The starting design is a nanobody against a cytochrome c domain-containing protein from Gammaproteobacteria. All structures here are predictions, and effects on binding are computed from them rather than measured.

Target: MNRLVMFLMLATLLSACGSGEQDTAQKSPPVTADLRRSSDVATVQKGFRLYQENCATCHGSEGQGAPNWQQVGADGKYPPPPLNGTGHAWHHPQAALVRTIKHGTVAIGGKMPALGEKLDDEEIAAVITWFQSRWPDELYQAWARMDRQSRQN

Starting nanobody: QVQLVESGGGLVQAGGSLKVSCAASGRTSSIATTAWFRQAPGKEREFVSGIPPGGGTFYADSVKGRFTISRDNTKNTVSLQMDSLKPEDTAVYYCAAITLDYLSTGSNRVDLYWGQGTQVTVSS

Predicted complex (target, then binder):
Amino acid sequence: MNRLVMFLMLATLLSACGSGEQDTAQKSPPVTADLRRSSDVATVQKGFRLYQENCATCHGSEGQGAPNWQQVGADGKYPPPPLNGTGHAWHHPQAALVRTIKHGTVAIGGKMPALGEKLDDEEIAAVITWFQSRWPDELYQAWARMDRQSRQN
Amino acid sequence: QVQLVESGGGLVQAGGSLKVSCAASGRTSSIATTAWFRQAPGKEREFVSGIPPGGGTFYADSVKGRFTISRDNTKNTVSLQMDSLKPEDTAVYYCAAITLDYLSTGSNRVDLYWGQGTQVTVSS
């Protein structure tokens, strides 16, 4: 009797914690809904501001990249590529995008500075959220599938 | 505004080779990059390979070393040479173009266009 009552009370307490709403929210299809997270105006606006302050000088105000970005420059290095979907960014999972922003590319022969001392992980994610908002929906879906698969390995 | 037509699909034995091609027409100057995707029966469409205008080809891990993407700018054609084919490569192969348009507002628009696909069947 006491064990059944305590078990029912524990089940009631679990329900009372509101975890059911979080569990229900976690049941949402993560790929399509996560793409549409670009509809979170606050995150997109934060990403836009951070992008303009830290990225736009090199990658362009619309993420279009430097002129002649496909050609090695006079310094022997590639110019900043597009981030708007017309370059290589959609070939890389989230973790690789974050690593590139944090550490830059100077150590591997590029000219992108490390931004990890200036931007924390949440700020980096917001920047990525903003420039991905420029991608066509079907391109983002293809990226999100590859990214999800990369996290399951 | 951009039309894509794939060709070269067919039936091939495992271990064989096949070349698929994508001819672009219309506003081809707006094409920033071209890619191949594929969709096997009962599966979602997946990325295979891409080639931006300046080169720098990219491949899905499942096809690296077996597939080679190339471009012929004089014919507005992008091709995928598929070697060492396996039954799991059986799919409809779709050409995709990612376009860039500059708007009068000063902003950019990026769009994705698809061909109708070409069937590749690899028999064991």
């Amino acid at each position: 009797m006491n064990r059944l009552v305590m078990f029912l009370m524990l089940a009631t307490l679990l329900s009372a914690c509101g975890s059911g709403e979080q569990d229900t929210a976690q049941k949402s299809p993560p790929v399509t809904a996560d793409l549409r997270r670009s509809s979170d105006v606050a995150t997109v606006q934060k990403g836009f501001r951070l992008y303009q302050e830290n990225c736009a000088t090199c990658h362009g105000s619309e993420g279009q990249g430097a002129p002649n970005w496909q050609q090695v420059g006079a310094d022997g290095k590639y110019p900043p590529p597009p981030l708007n979907g017309t370059g290589h960014a959609w070939h890389h999972p989230q973790a690789a995008l974050v690593r590139t922003i944090k550490h830059g590319t100077v150590a591997i022969g590029g000219k992108m500075p490390a931004l990890g001392e200036k931007l924390d992980d949440e700020e980096i994610a917001a920047v990525i959220t903003w420039f991905q908002s420029r991608w066509p929906d079907e391109l983002y879906q293809a990226w999100a599938r590859m990214d999800r698969q990369s996290r399951q390995n | 505004q951009v039309q894509l037509v794939e060709s070269g699909g067919g039936l091939v034995q495992a271990g064989g080779s096949l070349k698929v091609s994508c001819a672009a027409s219309g506003r081809t100057s707006s094409i920033a990059t071209t890619a191949w995707f594929r969709q096997a029966p009962g599966k979602e469409r997946e990325f295979v390979s891409g080639i931006p205008p300046g080169g720098g080809t990219f491949y899905a891990d499942s096809v690296k070393g077996r597939f080679t993407i190339s471009r012929d700018n004089t014919k507005n054609t992008v091709s995928l040479q598929m070697d060492s084919l396996k039954p799991e490569d059986t799919a409809v192969y779709y050409c995709a173009a990612i376009t860039l348009d500059y708007l009068s507002t000063g902003s950019n628009r990026v769009d994705l266009y698809w061909g109708q696909g070409t069937q590749v069947t690899v028999s064991s």

Numbering is sequential along each chain, with no antibody scheme. The binder's framework residues F37 and F47 and CDR3 residue I98 pack around target W90, while its E44 pairs with target R145. CDR2 lies against target W69 and H91, and CDR3 runs from target T86 to P136, E138 and L139. Edits always refer to the binder, and the baseline is the best design so far.

The first design combines G56L in CDR2 with I98V and L112K in CDR3. G56 grazes target H88, I98 packs on T86, W90 and L139, and L112 covers P136, E138 and L139. These edits probably leave the binder holding far less tightly. No reliable pose emerges, perhaps because valine fills less space and lysine brings charge beside a nonpolar patch.

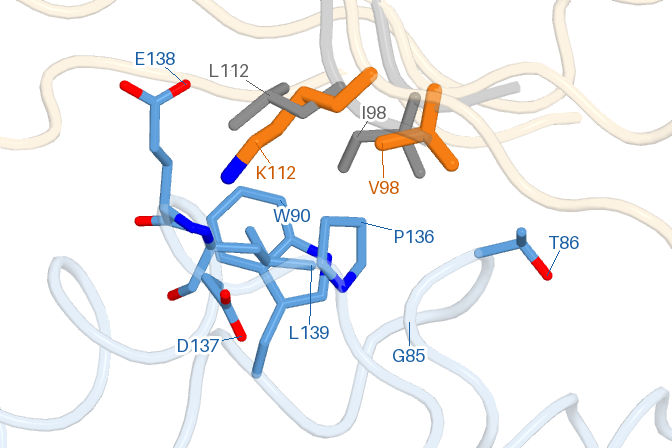
L112K and I98V on the earlier pose near target W90, P136 and L139, with old side chains gray, new ones orange and target residues blue. Dashes in these pictures mark polar contacts in a single prediction; the text counts only contacts that most of the models share.

Next come T33S in CDR1, where threonine brushes target T86, and F58I in CDR2, where the ring rests on target H91. Predicted binding is much weaker than the baseline's. There is no dependable pose to show which edit matters.

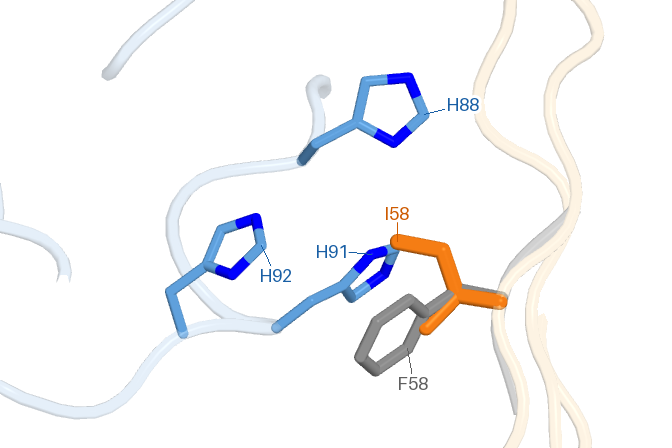
F58I on the earlier pose, beside target H88 and H91.

F58I returns with L100Q, replacing a CDR3 leucine that skims target N84 and T86. The prediction flags an affinity loss. I58 packs on target H88 and H91, Q100 hydrogen-bonds to N84 and packs on T86, and binder N108 gains a backbone hydrogen bond to E62. These additions may not make up for a flat ring against histidine.

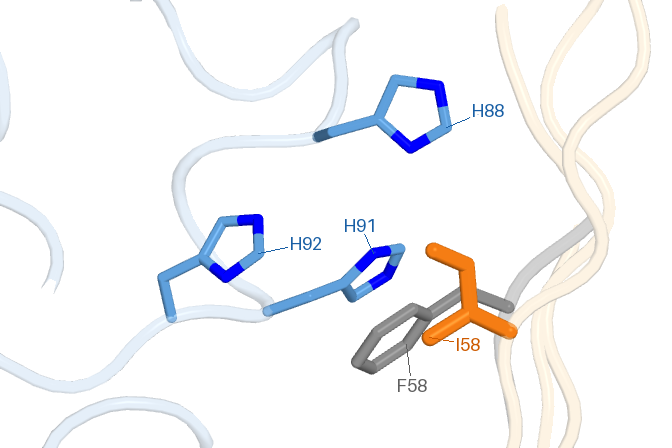
F58I beside target H88 and H91.

N108R and V110K both change CDR3. N108 lightly touches target E62, Q64 and R134, while V110 packs on N84, T86 and P136. The pair probably loosens binding greatly. The model finds no convincing pose; lysine may fit valine's compact site poorly, and arginine could repel target R134.

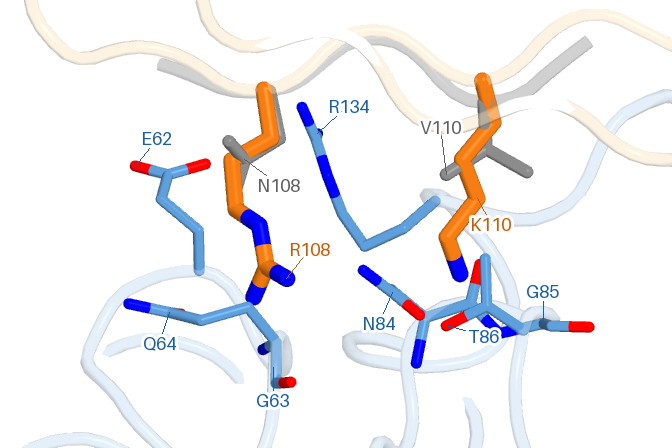
N108R and V110K on the earlier pose, near target E62, N84, T86 and R134.

S107E changes a CDR3 serine at the edge of target E62, and L112T replaces the leucine over P136, E138 and L139. Modelled binding falls far below the baseline's, with no trustworthy pose. Repulsion between glutamates and lost hydrophobic cover are both plausible.

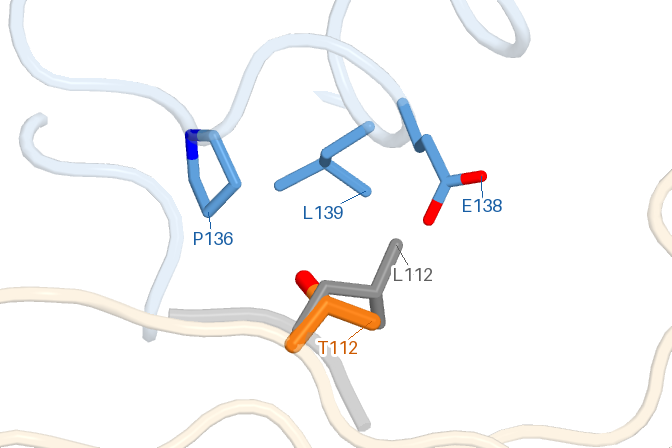
L112T on the earlier pose, near target P136, E138 and L139.

G55Q adds a side chain at a CDR2 position with no steady contact, while D111Y replaces a CDR3 aspartate grazing target P136. The prediction flags an affinity gain, making this the baseline. In a shifted pose, Q55 packs on target W69, Y78 and H88 and hydrogen-bonds to H88, while Y111 still only grazes P136. Binder P53 meets target Q70 and N108 hydrogen-bonds to E62, though W114 stops packing on E138. Q55's contacts may help, but neither edit is isolated.

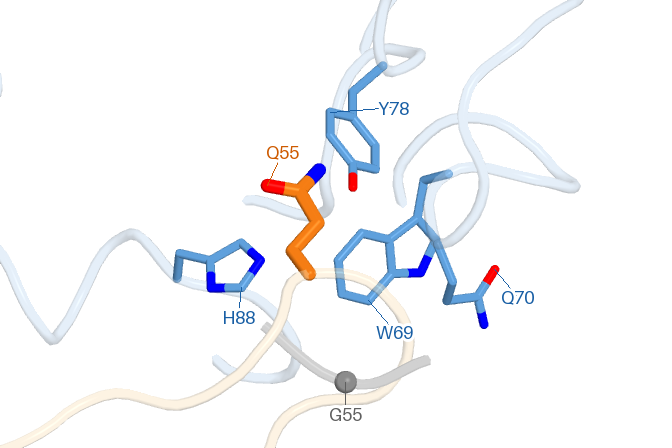
G55Q near target W69, Y78 and H88, with the old binder laid onto the new pose.

P52F, P53R and L100I follow. P52 now only brushes target W69 and H88, P53 packs on Q70, and L100 on T86. Together they probably tighten binding, and all three carry forward. The pose moves again: F52 packs on target W69, G87 and H88, R53 hardly reaches Q70, and I100 keeps T86. Binder F58 gains target W90, while Q55 loses Y78 and H88. The new ring plausibly fills space that proline leaves open.

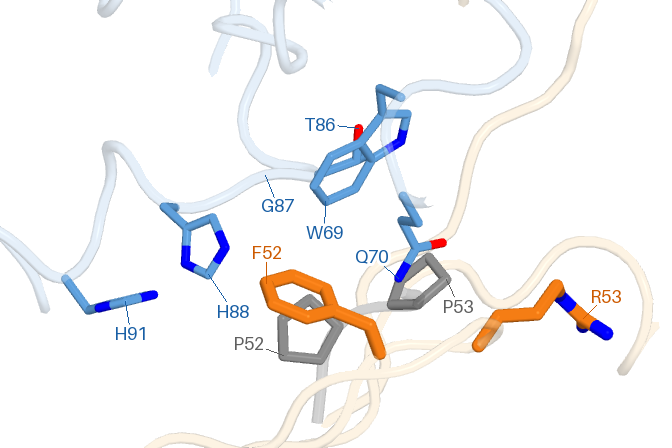
P52F and P53R near target W69, Q70, G87 and H88.

F58V and I98G change two residues that share target W90; F58 also touches H91, and I98 touches T86 and L139. Expected binding is far weaker than the baseline's. No credible pose remains, likely because both edits strip packing from the same tryptophan.

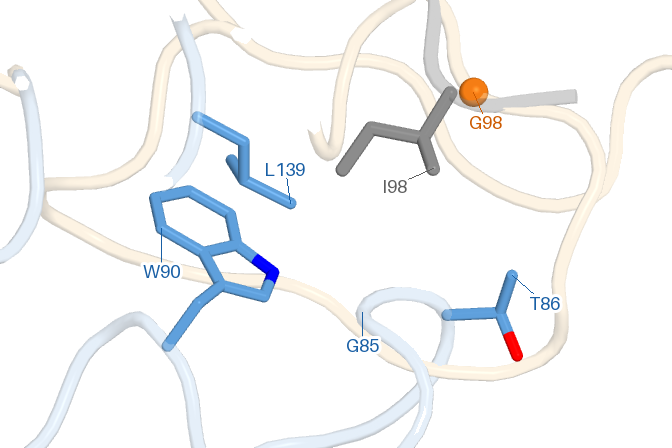
I98G on the earlier pose, near target T86, W90 and L139.

The next design carries F52Y, S107H and L112H. F52 sits on target W69, G87 and H88, S107 skims E62, and L112 covers the P136 patch. The prediction flags a large affinity loss, and the placement is unreliable. Added polarity at the two packed sites could be responsible.

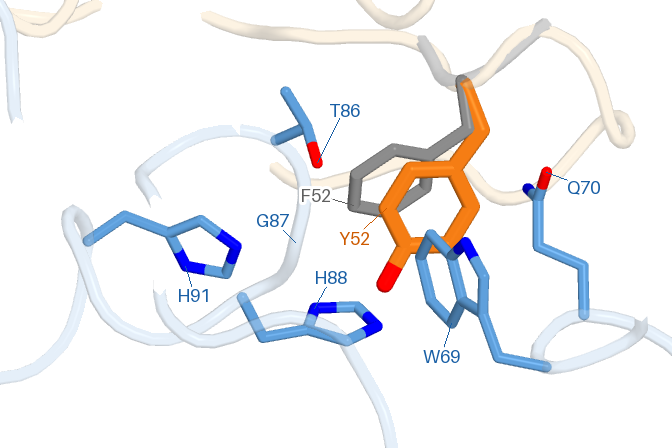
F52Y on the earlier pose, near target W69, G87 and H88.

F58S and I98Q revisit the two residues packing on target W90. They probably leave binding much looser. Again no pose is convincing, consistent with this surface preferring nonpolar partners.

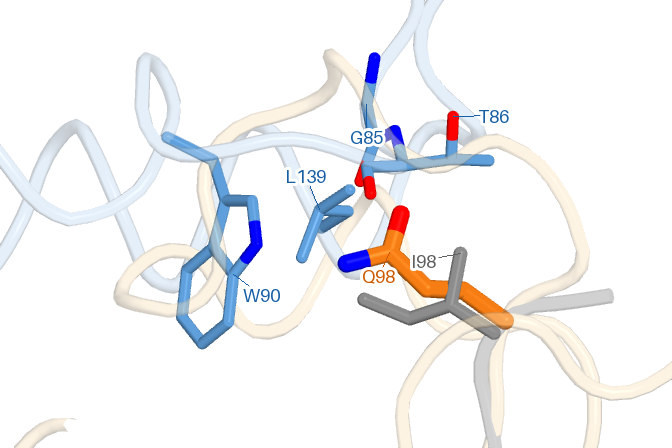
I98Q on the earlier pose, near target T86, W90 and L139.

F52K replaces the ring on target W69, G87 and H88, while I100L restores leucine against T86. Computed binding is far below the baseline's, without a firm pose. Leucine is compatible with earlier poses, so lysine is the likelier culprit.

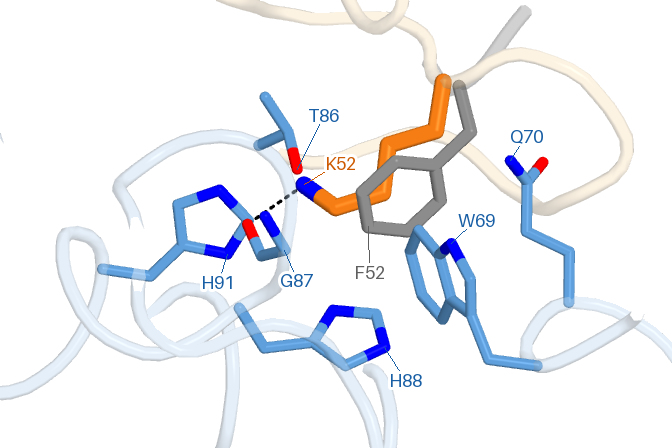
F52K near target W69, G87 and H88.

F52I and F58V replace the CDR2 rings on target W69 and H91 respectively, and G106H changes a CDR3 glycine grazing E62. The prediction flags a steep affinity loss, with no reliable placement. Branched side chains may be poor substitutes for broad, flat rings here.

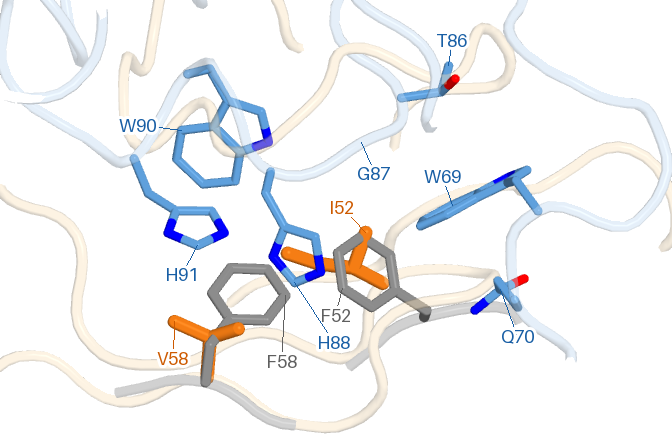
F52I and F58V on the earlier pose, near target W69, H88, W90 and H91.

G106E and S107T alter two residues that just reach target E62. They probably weaken binding greatly. The pose shifts, leaving E106 without a steady contact and T107 brushing target R134. Binder E44 and R109 gain salt bridges to R145 and E62 respectively, so the contacts don't explain the loss, although E106 could be repelled by E62.

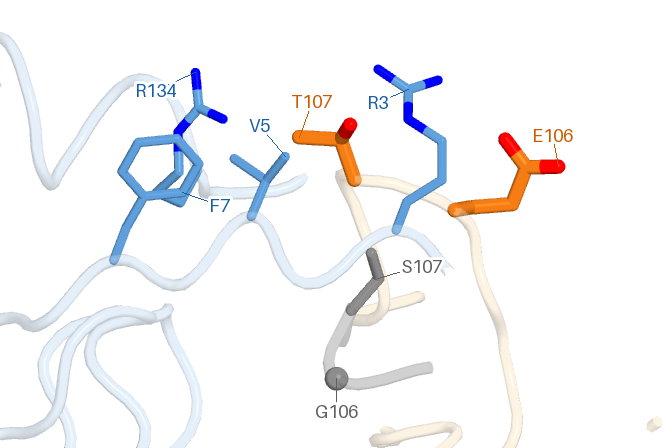
S107T and G106E with target R3, V5, F7 and R134, the old binder laid onto the new pose.

Q55G removes a side chain that now only grazes target Q70, and L112F replaces the leucine on P136, E138 and L139. Predicted binding is stronger, and this becomes the baseline. G55 still grazes Q70, and F112 keeps the same three partners. A larger nonpolar face may cover them better, though the return to glycine could contribute.

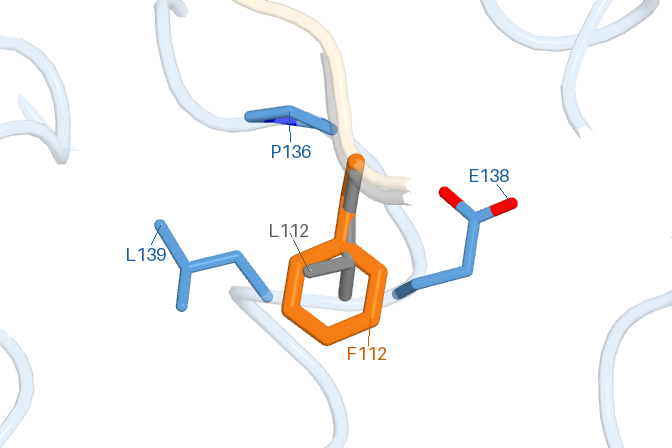
L112F near target P136, E138 and L139, with the old binder laid onto the new pose.

F52T comes with G56L. F52 currently packs on target W69, Q70, G87 and H88, while G56 skims Q70. The prediction flags a large affinity loss. In a shifted pose, T52 hydrogen-bonds to target Q70 and L56 packs on W69, Q70 and Y78, but binder F58 loses W90. The new contacts apparently cannot replace the ring's packing.

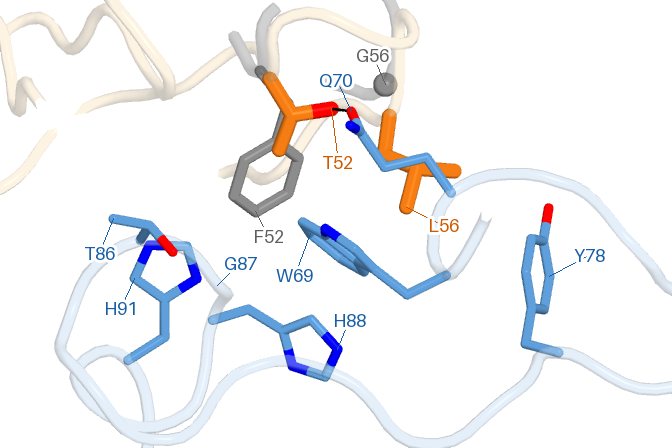
F52T and G56L near target W69, Q70, Y78 and H88.

G106K, F112Y and Y113W all fall in CDR3. G106 brushes target E62, F112 covers the P136 patch, and Y113 grazes Q26. The trio probably binds far less tightly, and no dependable pose is found. A hydroxyl at 112 may be unwelcome, but either companion could be responsible.

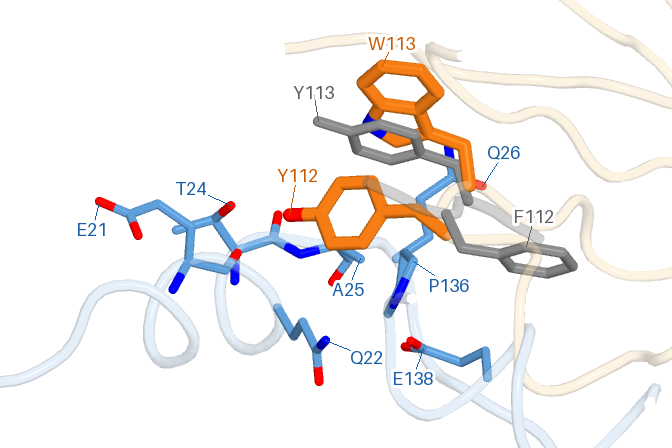
F112Y and Y113W on the earlier pose, near target Q26, P136 and E138.

F52P restores proline at the site spanning target W69, Q70, G87 and H88. It comes with S107G and Y111K, at residues skimming E62 and P136 respectively. Modelled binding is much weaker than the baseline's. The pose shifts and P52 keeps only Q70, while G107 and K111 retain their light contacts, which points toward the missing ring.

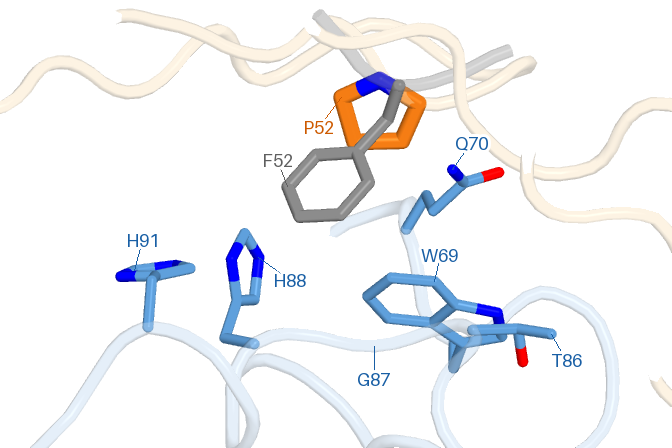
F52P near target W69, Q70, G87 and H88.

The best design overall is the one produced by Q55G and L112F. It differs from the start by P52F, P53R, L100I, D111Y and L112F, with a confidently modelled interface and far stronger predicted binding.

Final nanobody: QVQLVESGGGLVQAGGSLKVSCAASGRTSSIATTAWFRQAPGKEREFVSGIFRGGGTFYADSVKGRFTISRDNTKNTVSLQMDSLKPEDTAVYYCAAITIDYLSTGSNRVYFYWGQGTQVTVSS

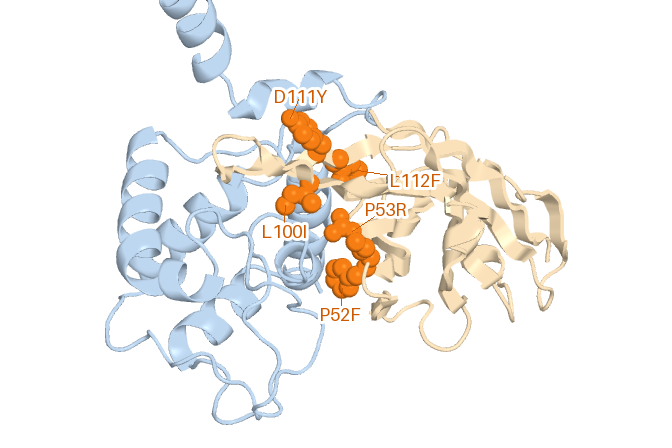
The final complex, with the target pale blue, the binder pale orange and side chains differing from the start as orange spheres.

For this target, the predictions favor broad nonpolar packing. On the binder, that means F37, F47, F58 and I98 around target W90, and phenylalanine at 52 against W69, Q70, G87 and H88. They also favor I100 on target T86, compact V110 between N84, T86 and P136, and leucine or, apparently better, phenylalanine at 112 over P136, E138 and L139. Polar support comes from the backbone of binder N108 to target E62, the backbone of R45 to R145, and E44's salt bridge, now with R148.

The predictions argue against smaller side chains at binder positions 52, 58 and 98, polar or charged ones at those sites or at 110 and 112, and replacing G106 or S107 beside target E62. Extra hydrogen bonds or salt bridges do not by themselves signal better predicted binding. Since every design changes several residues, these preferences are inferred from combinations.